Q: What is the target, and where does the binder sit?

A: It is a gamma-glutamylcyclotransferase family protein from Kordiimonas, possibly one domain of it. The site is a surface of strands bordered by helical residues, and a 63-residue minibinder lays two helices against it.

Q: Here is the target sequence: MPSYIWIQAIMVERKIQVFFYGALMSSDVMQSLGIKRRAFAPAQISGYELIIGSSATLVDSGDGIVYGILANLTHTELKQVYESHTSSVGLAGYVPEPVLVQTRGGKVVASLTYIMPEVENAAPRPGYVEKILEAAKSYGFPAWYRTHIQRFLPQSEERVA

And here is the starting binder: DDDDDDDDDDEETLLELIEALRYLLERAREEKNDDPEAYEYTKRQIKKILRMLAAFIWRNYIR

The two are predicted to dock like this:
Amino acid sequence: MPSYIWIQAIMVERKIQVFFYGALMSSDVMQSLGIKRRAFAPAQISGYELIIGSSATLVDSGDGIVYGILANLTHTELKQVYESHTSSVGLAGYVPEPVLVQTRGGKVVASLTYIMPEVENAAPRPGYVEKILEAAKSYGFPAWYRTHIQRFLPQSEERVA
Amino acid sequence: DDDDDDDDDDEETLLELIEALRYLLERAREEKNDDPEAYEYTKRQIKKILRMLAAFIWRNYIR
């Protein structure tokens, strides 16, 4: 009896649902943080708006919609993502917030998302917005949403320096 | 009213909420001495998830 229970506990990992809306939607970014590649479900939340300063975050918005992915991660995987200080795409300084996420099939999933409470007014690193935009295209997010992301790209400028 | 297949979806949602709460509690414990501003923020999120749990229980027991 006890060994049977132990075997079952070893085979079942505890996981938590997390909604990602930034660079972590990129499978390459996830993999760079040690998360094995796997399929993630496209999803959305209401009542927020995406903004991108030095990094992506969410702000409250009455009618806003944010598109992203649901990732079912272990607490160890979350620590790898959250505590990575060697990657510009990690979540250092982000705080978890509970949200209700809606999948394309209409299922509502209770999840965490990660918010930067005070966004710096600095430009993001080169390539950062492009990674988010490419992920949004890959997951088939609506054209208006991809246009919203594009507004955060650096303007094209002549080479000065 | 109906006692059909709703139990599987409700149980899954309850487990999701409990796991999120467990994570927030552990995070608050780690932040308490190391990052007071993050600790206060995480406490507000714990209150938020407790309200989500209460609303879930209310809908499933009263309706």

What kind of evidence do we have?

A: All structures and binding outcomes here are predictions, with no measured affinities behind them. Each step is compared with the reference, meaning the best design so far.

Q: Can the Y41H variant out-bind the starting design?

A: No, it is predicted to tie. In helix 2, binder Tyr41 rests against target Val95 and Pro117 and hydrogen-bonds to Glu97. The histidine variant cannot be placed reliably, so the tie is poor evidence that histidine does the same job.

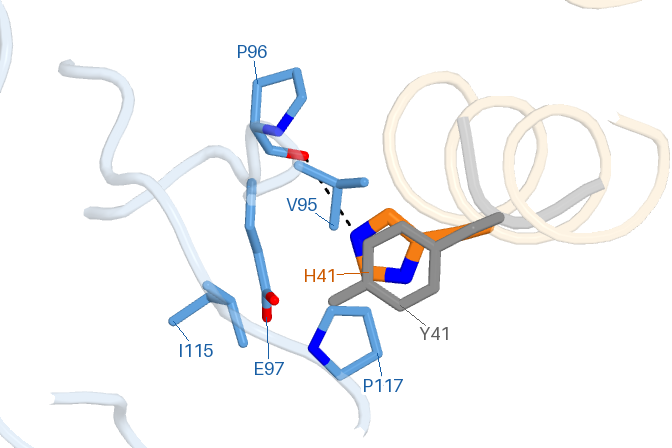
Y41H, with the old side chain gray, the new one orange, and target residues including Val95, Glu97 and Pro117 blue. Dashes in these pictures mark polar contacts in a single prediction; a bond that most other predictions lack is treated as absent in the text.

Q: After D8A, does binding go down?

A: No, predicted binding stays level, and the reference stands. Neither residue at this binder loop position keeps hold of the target. Elsewhere, binder Arg27 loses its hydrogen bond and packing with target Tyr82, at no evident cost.

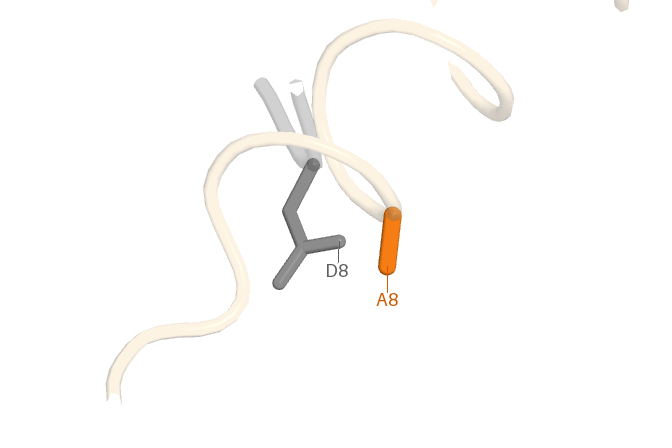
D8A, with no target residue near enough to draw.

Q: Is E16R deleterious to binding?

A: No, it is computed to be neutral, and is not kept. In helix 1, binder Glu16 lies against target Gln17 and hydrogen-bonds to the Ala110 backbone. Arginine bonds to Gln17 instead. Other contacts shift too: binder Glu19 gains target Ile16, while the losses include binder Glu12's salt bridge to target Lys107. These changes may roughly cancel.

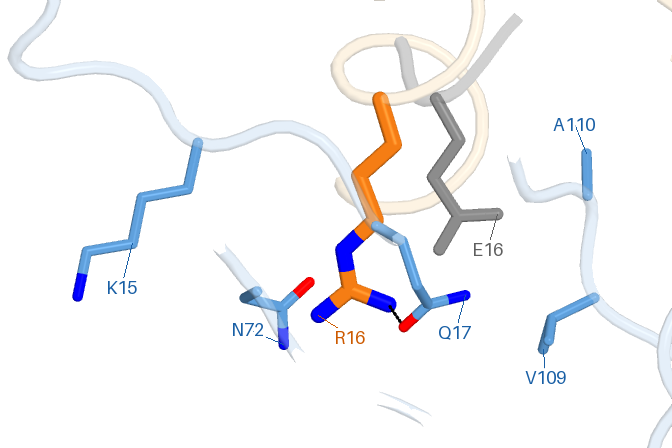
E16R beside target Gln17, Val109 and Ala110.

Q: Does D7L hurt binding?

A: No, it is predicted to help, and Leu7 enters the reference. The substitution removes a negative charge from the binder's acidic opening loop, but neither side chain engages the target consistently. The contacts do not explain the gain.

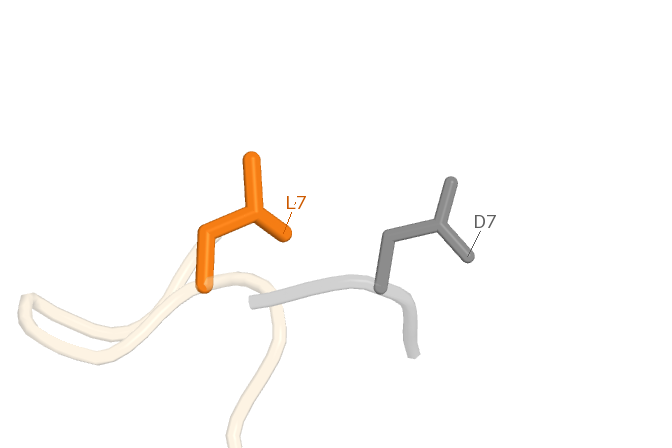
D7L, with the old binder laid onto the new pose and no target residue close enough to show.

Q: Any binding penalty from R27N?

A: Yes, a large predicted penalty. Binder Arg27, in helix 1, leans on target Pro96, whereas the asparagine variant has no dependable pose. Asparagine is shorter and uncharged, so lost reach or lost charge could be responsible.

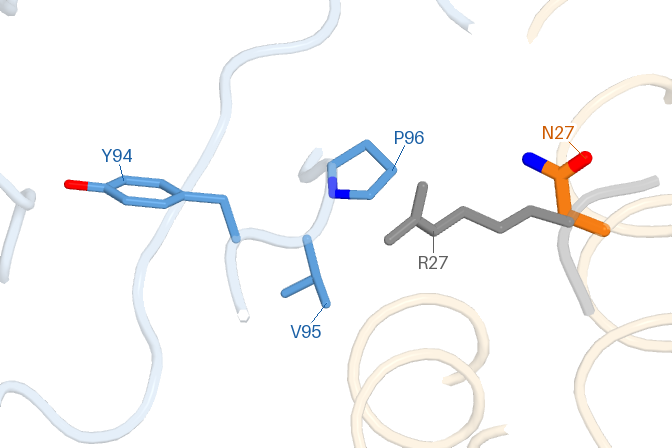
R27N laid onto the earlier design's pose, near target Tyr94, Val95 and Pro96.

Q: Would Y41R make this binder worse or better?

A: Worse, by prediction. Arginine keeps binder Tyr41's contact with target Val95 but loses the hydrogen bond to Glu97, and forms no salt bridge in its place. Having an opposite charge nearby is apparently not enough without suitable geometry.

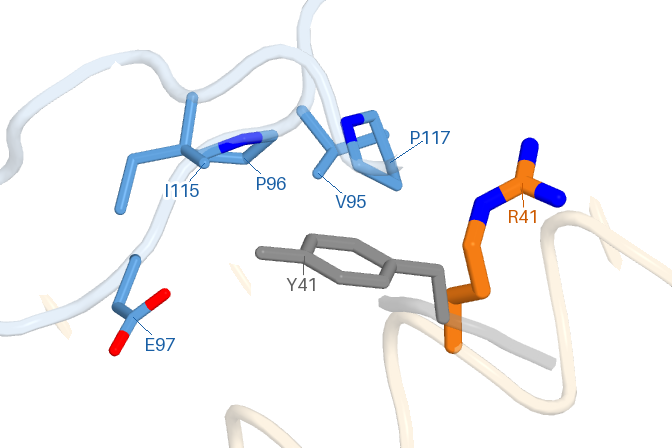
Y41R beside target Val95, Glu97 and Pro117.

Q: Can the Q45M variant out-bind the reference?

A: Yes, it is predicted to, and Met45 is carried forward. Both side chains reach from binder helix 2 to target Glu97 and Pro98. With the partners unchanged, the likely advantage is that nonpolar methionine suits the proline ring and the glutamate's carbon stem better than a polar amide does.

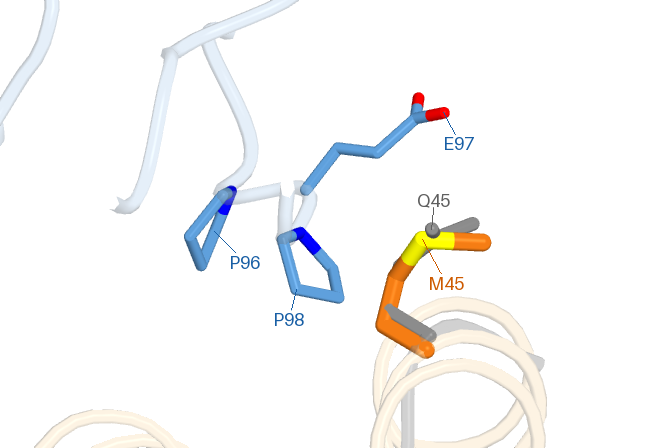
Q45M beside target Pro96, Glu97 and Pro98.

Q: With Leu7 and Met45 now in the binder, does binding go down after Y41H?

A: Yes, predicted binding goes down. Histidine still touches target Val95 but, like arginine, lacks tyrosine's hydrogen bond to Glu97. Binder Lys48 also stops packing against that glutamate. Since the same substitution ties in the starting design, tyrosine's advantage seems to depend on the rest of the binder.

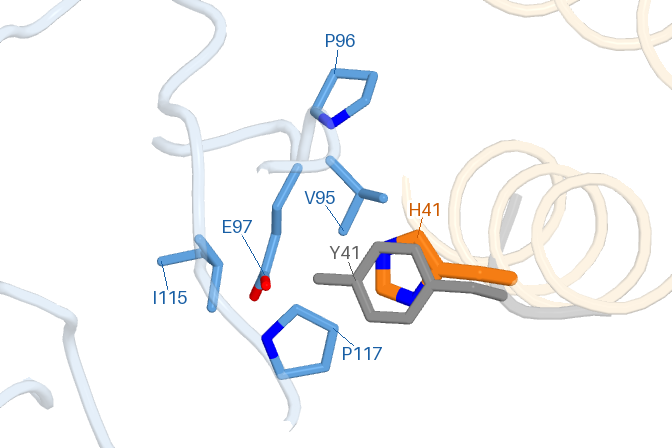
Y41H near target Val95, Pro96 and Glu97.

Q: Is Y23F deleterious?

A: No, it is modelled as advantageous, and Phe23 joins the reference. Binder Tyr23, in helix 1, nestles among target Ile16, His75, Leu78, Pro96 and Leu112, with a hydrogen bond to Tyr114. Phenylalanine gives up that bond, keeps the other neighbours and adds target Lys79. In this largely nonpolar pocket, the bond may not repay the cost of taking the hydroxyl out of water.

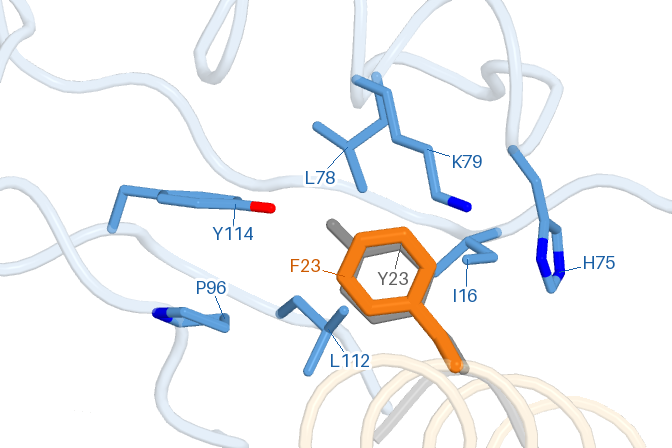
Y23F among target Ile16, His75, Leu78, Lys79, Pro96, Leu112 and Tyr114.

Q: Does M52A hurt binding?

A: Yes, it badly hurts predicted binding. Binder Met52, in helix 2, stretches across target Pro98, Val99 and Leu100. The alanine variant has no trustworthy placement, plausibly because a lone methyl group cannot cover that hydrophobic stretch of strand.

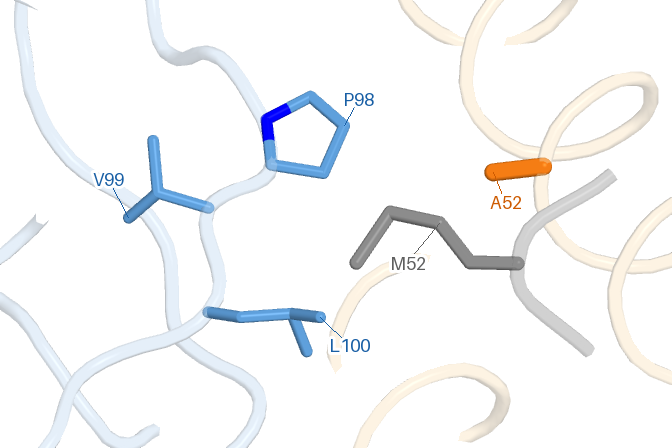
M52A beside target Pro98, Val99 and Leu100.

Q: Any penalty from E16A?

A: Yes, a computed penalty. In the reference, binder Glu16 contacts target Gln17, Val109 and Ala110 and hydrogen-bonds to the Ala110 backbone. Alanine only grazes Ala110. Given the earlier tie with arginine, length and hydrogen bonding probably matter more here than negative charge.

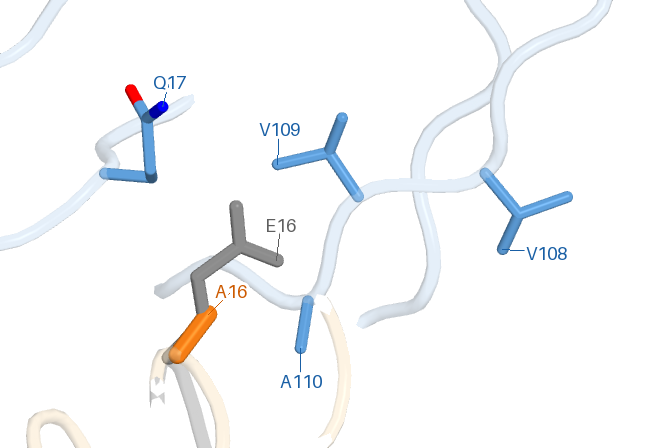
E16A beside target Gln17, Val109 and Ala110.

Q: Would K48R make binding worse or better?

A: Far worse, in the prediction. Binder Lys48, in helix 2, hydrogen-bonds to target Tyr48 and the Pro98 backbone, forms a salt bridge with Glu97, and lies along Glu97 and Pro98. Arginine keeps all but the backbone bond, while binder Leu24 loses touch with target Pro98. Lysine's compact charged tip may fit where arginine's broad, flat one cannot.

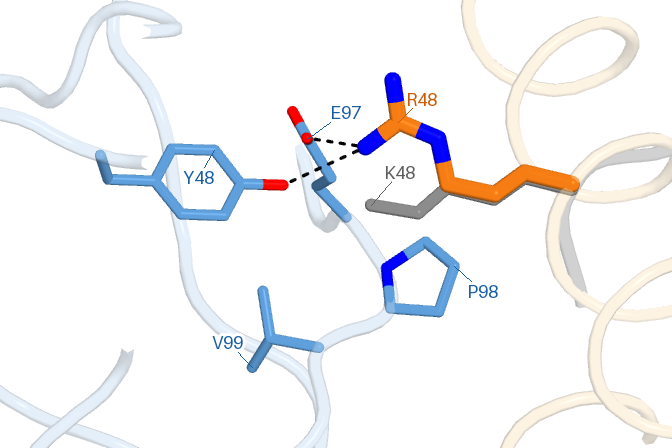
K48R beside target Tyr48, Glu97 and Pro98.

Q: Can the L24W variant out-bind the reference?

A: No, it is predicted to fall far short. Binder Leu24, in helix 1, fits against target Pro96, Pro98 and Leu112. The tryptophan variant's pose is uncertain, but its bulky rings may simply be too large for that space.

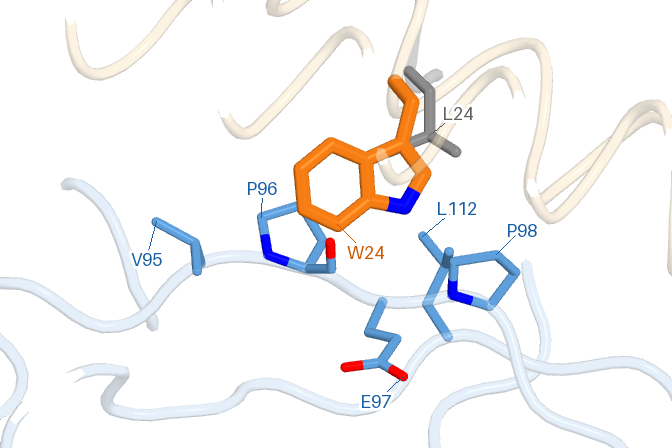
L24W laid onto the earlier design's pose, near target Pro96, Pro98 and Leu112.

Q: And after L24V, does binding go down?

A: Yes, computed binding drops sharply, again without a reliable pose. Valine is shorter and branches next to the backbone, so it may miss the target's prolines and suit the helix less well. With both larger and smaller replacements losing, this position appears to need leucine's shape as well as its hydrophobicity.

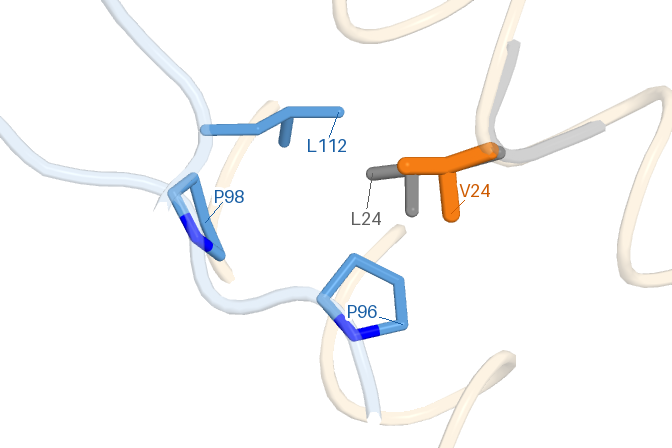
L24V beside target Pro96, Pro98 and Leu112.

Q: Is R27I deleterious?

A: Yes, it is predicted to be. In the current reference, binder Arg27 forms a salt bridge with target Glu83 as well as touching Pro96. Isoleucine merely brushes target Lys79, and a new hydrogen bond from binder Glu26 to target His75 does not make up the difference. As with asparagine, the result suggests a need for a long, positive side chain.

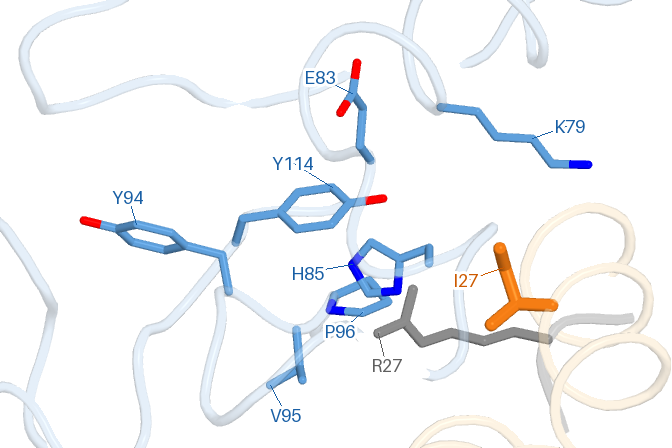
R27I near target Lys79, Glu83 and Pro96.

Q: Do D5E and I49V together hurt binding?

A: No, predicted binding is essentially unchanged, and neither is kept. Binder loop position 5 has no lasting target contact either way. In helix 2, valine reaches target Pro98 just as Ile49 does. Binder Arg22 gains contact with target Arg14, while binder Phe23 loses target Lys79. The pair seems tolerated, though the separate effects are unknown.

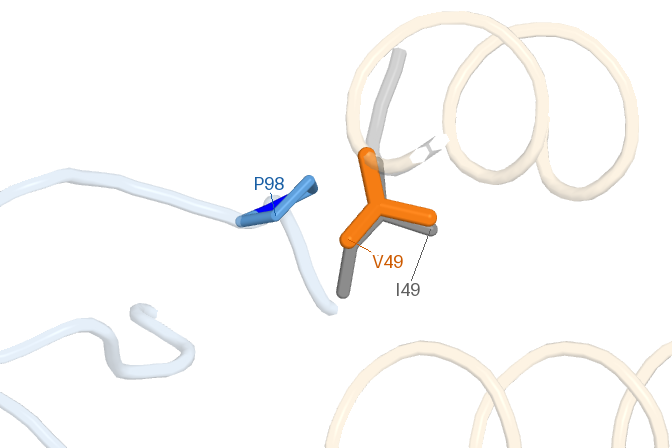
I49V beside target Pro98.

Q: Any binding penalty from E19D?

A: Yes, a penalty is expected. Binder Glu19, in helix 1, makes a salt bridge with target Arg14 and a hydrogen bond to His75. Aspartate only skims target Arg14, Lys15 and Ile16, and binder Phe23 slips off target Lys79. The charge is the same, so being one carbon shorter is the likely problem.

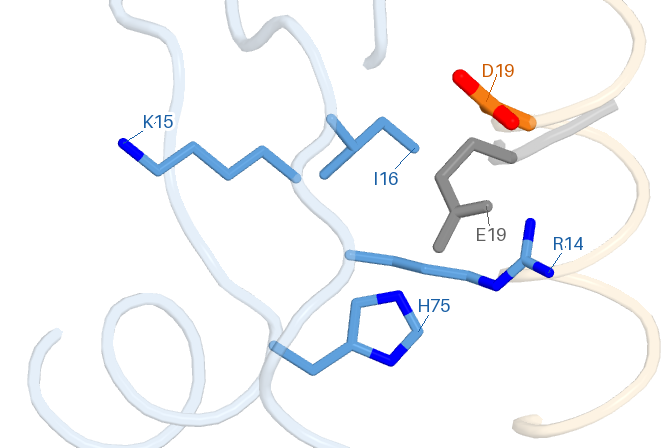
E19D beside target Arg14, Lys15, Ile16 and His75.

Q: Would E16Q with A20V make the binder worse or better?

A: Better, by prediction, and both enter the reference. Binder Gln16 lets go of target Gln17 but keeps Val109, Ala110 and the backbone hydrogen bond. One helical turn along, binder Ala20 touches target Leu112, whereas valine meets Ile16, Pro98 and Ser111.

Nearby, binder Arg22 gains target Arg14, while binder Phe23 and Glu30 lose target Lys79 and binder Leu24 loses target Leu112. Valine may fill the interface more fully, but neither substitution appears alone, so neither can take the credit.

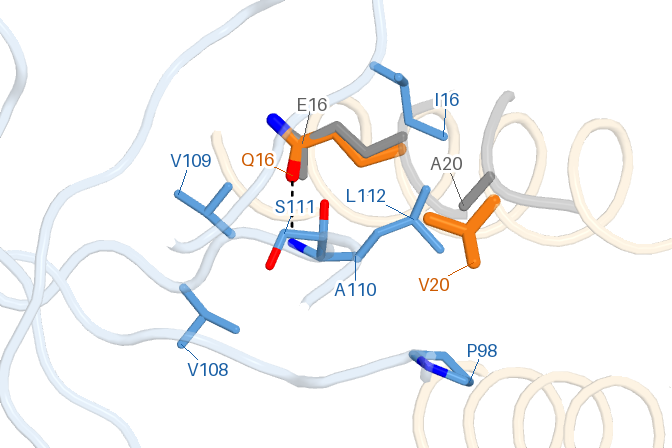
E16Q and A20V near target Ile16, Pro98, Val109, Ala110, Ser111 and Leu112.

Q: Can the R63Q variant out-bind the reference?

A: No, it is computed to tie, so Arg63 stays. This position is in the loop at the binder's very end, where neither side chain settles against the target, which fits the lack of effect.

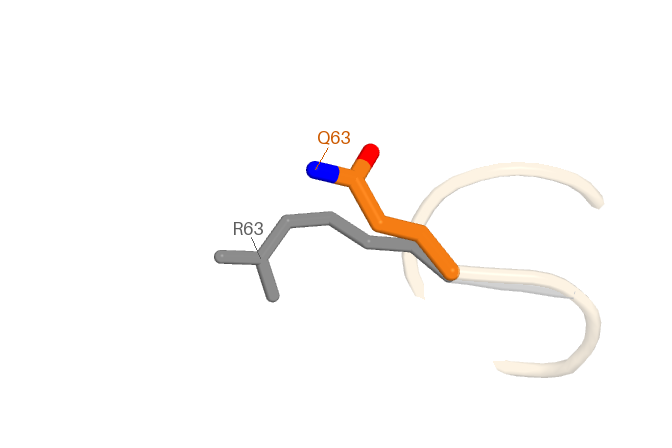
R63Q, with no target residue near enough to draw.

Q: Which design comes out best overall?

A: The one carrying D7L, E16Q, A20V, Y23F and Q45M. It is predicted to bind far better than the start, and its interface is modelled with confidence.

Its sequence is: DDDDDDLDDDEETLLQLIEVLRFLLERAREEKNDDPEAYEYTKRMIKKILRMLAAFIWRNYIR

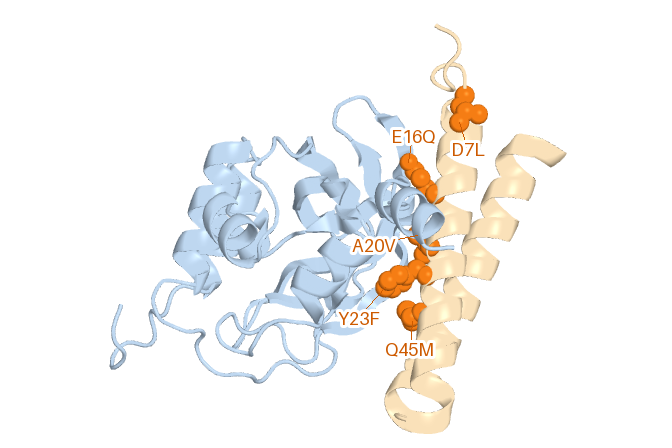
The whole final complex, with the target pale blue, the binder pale orange and the side chains changed from the start as orange spheres.

Q: What does this target want from a binder?

A: The predictions favor a closely fitted nonpolar face over target Pro96, Pro98 and their neighbours. On the binder, that means a ring without a hydroxyl at 23, leucine at 24, and long hydrophobic side chains such as methionine at 45 and 52. Valine at 20 is favored in company with glutamine at 16.

Around that face, they favor polar side chains with enough reach: binder Glu19 for target Arg14 and His75, binder Arg27 for target Glu83, and a long hydrogen-bonding residue at 16. Binder Lys48 suits the junction of target Tyr48, Glu97 and the Pro98 backbone. Tyrosine is the safest choice at binder position 41, against target Val95, although its bond to Glu97 is absent from the final model.

They argue against trimming binder positions 16, 19, 27 or 52, resizing Leu24, or assuming that residues of like charge are interchangeable. Substitutions in the end loops mostly leave predicted binding level, apart from the unexplained gain with Leu7.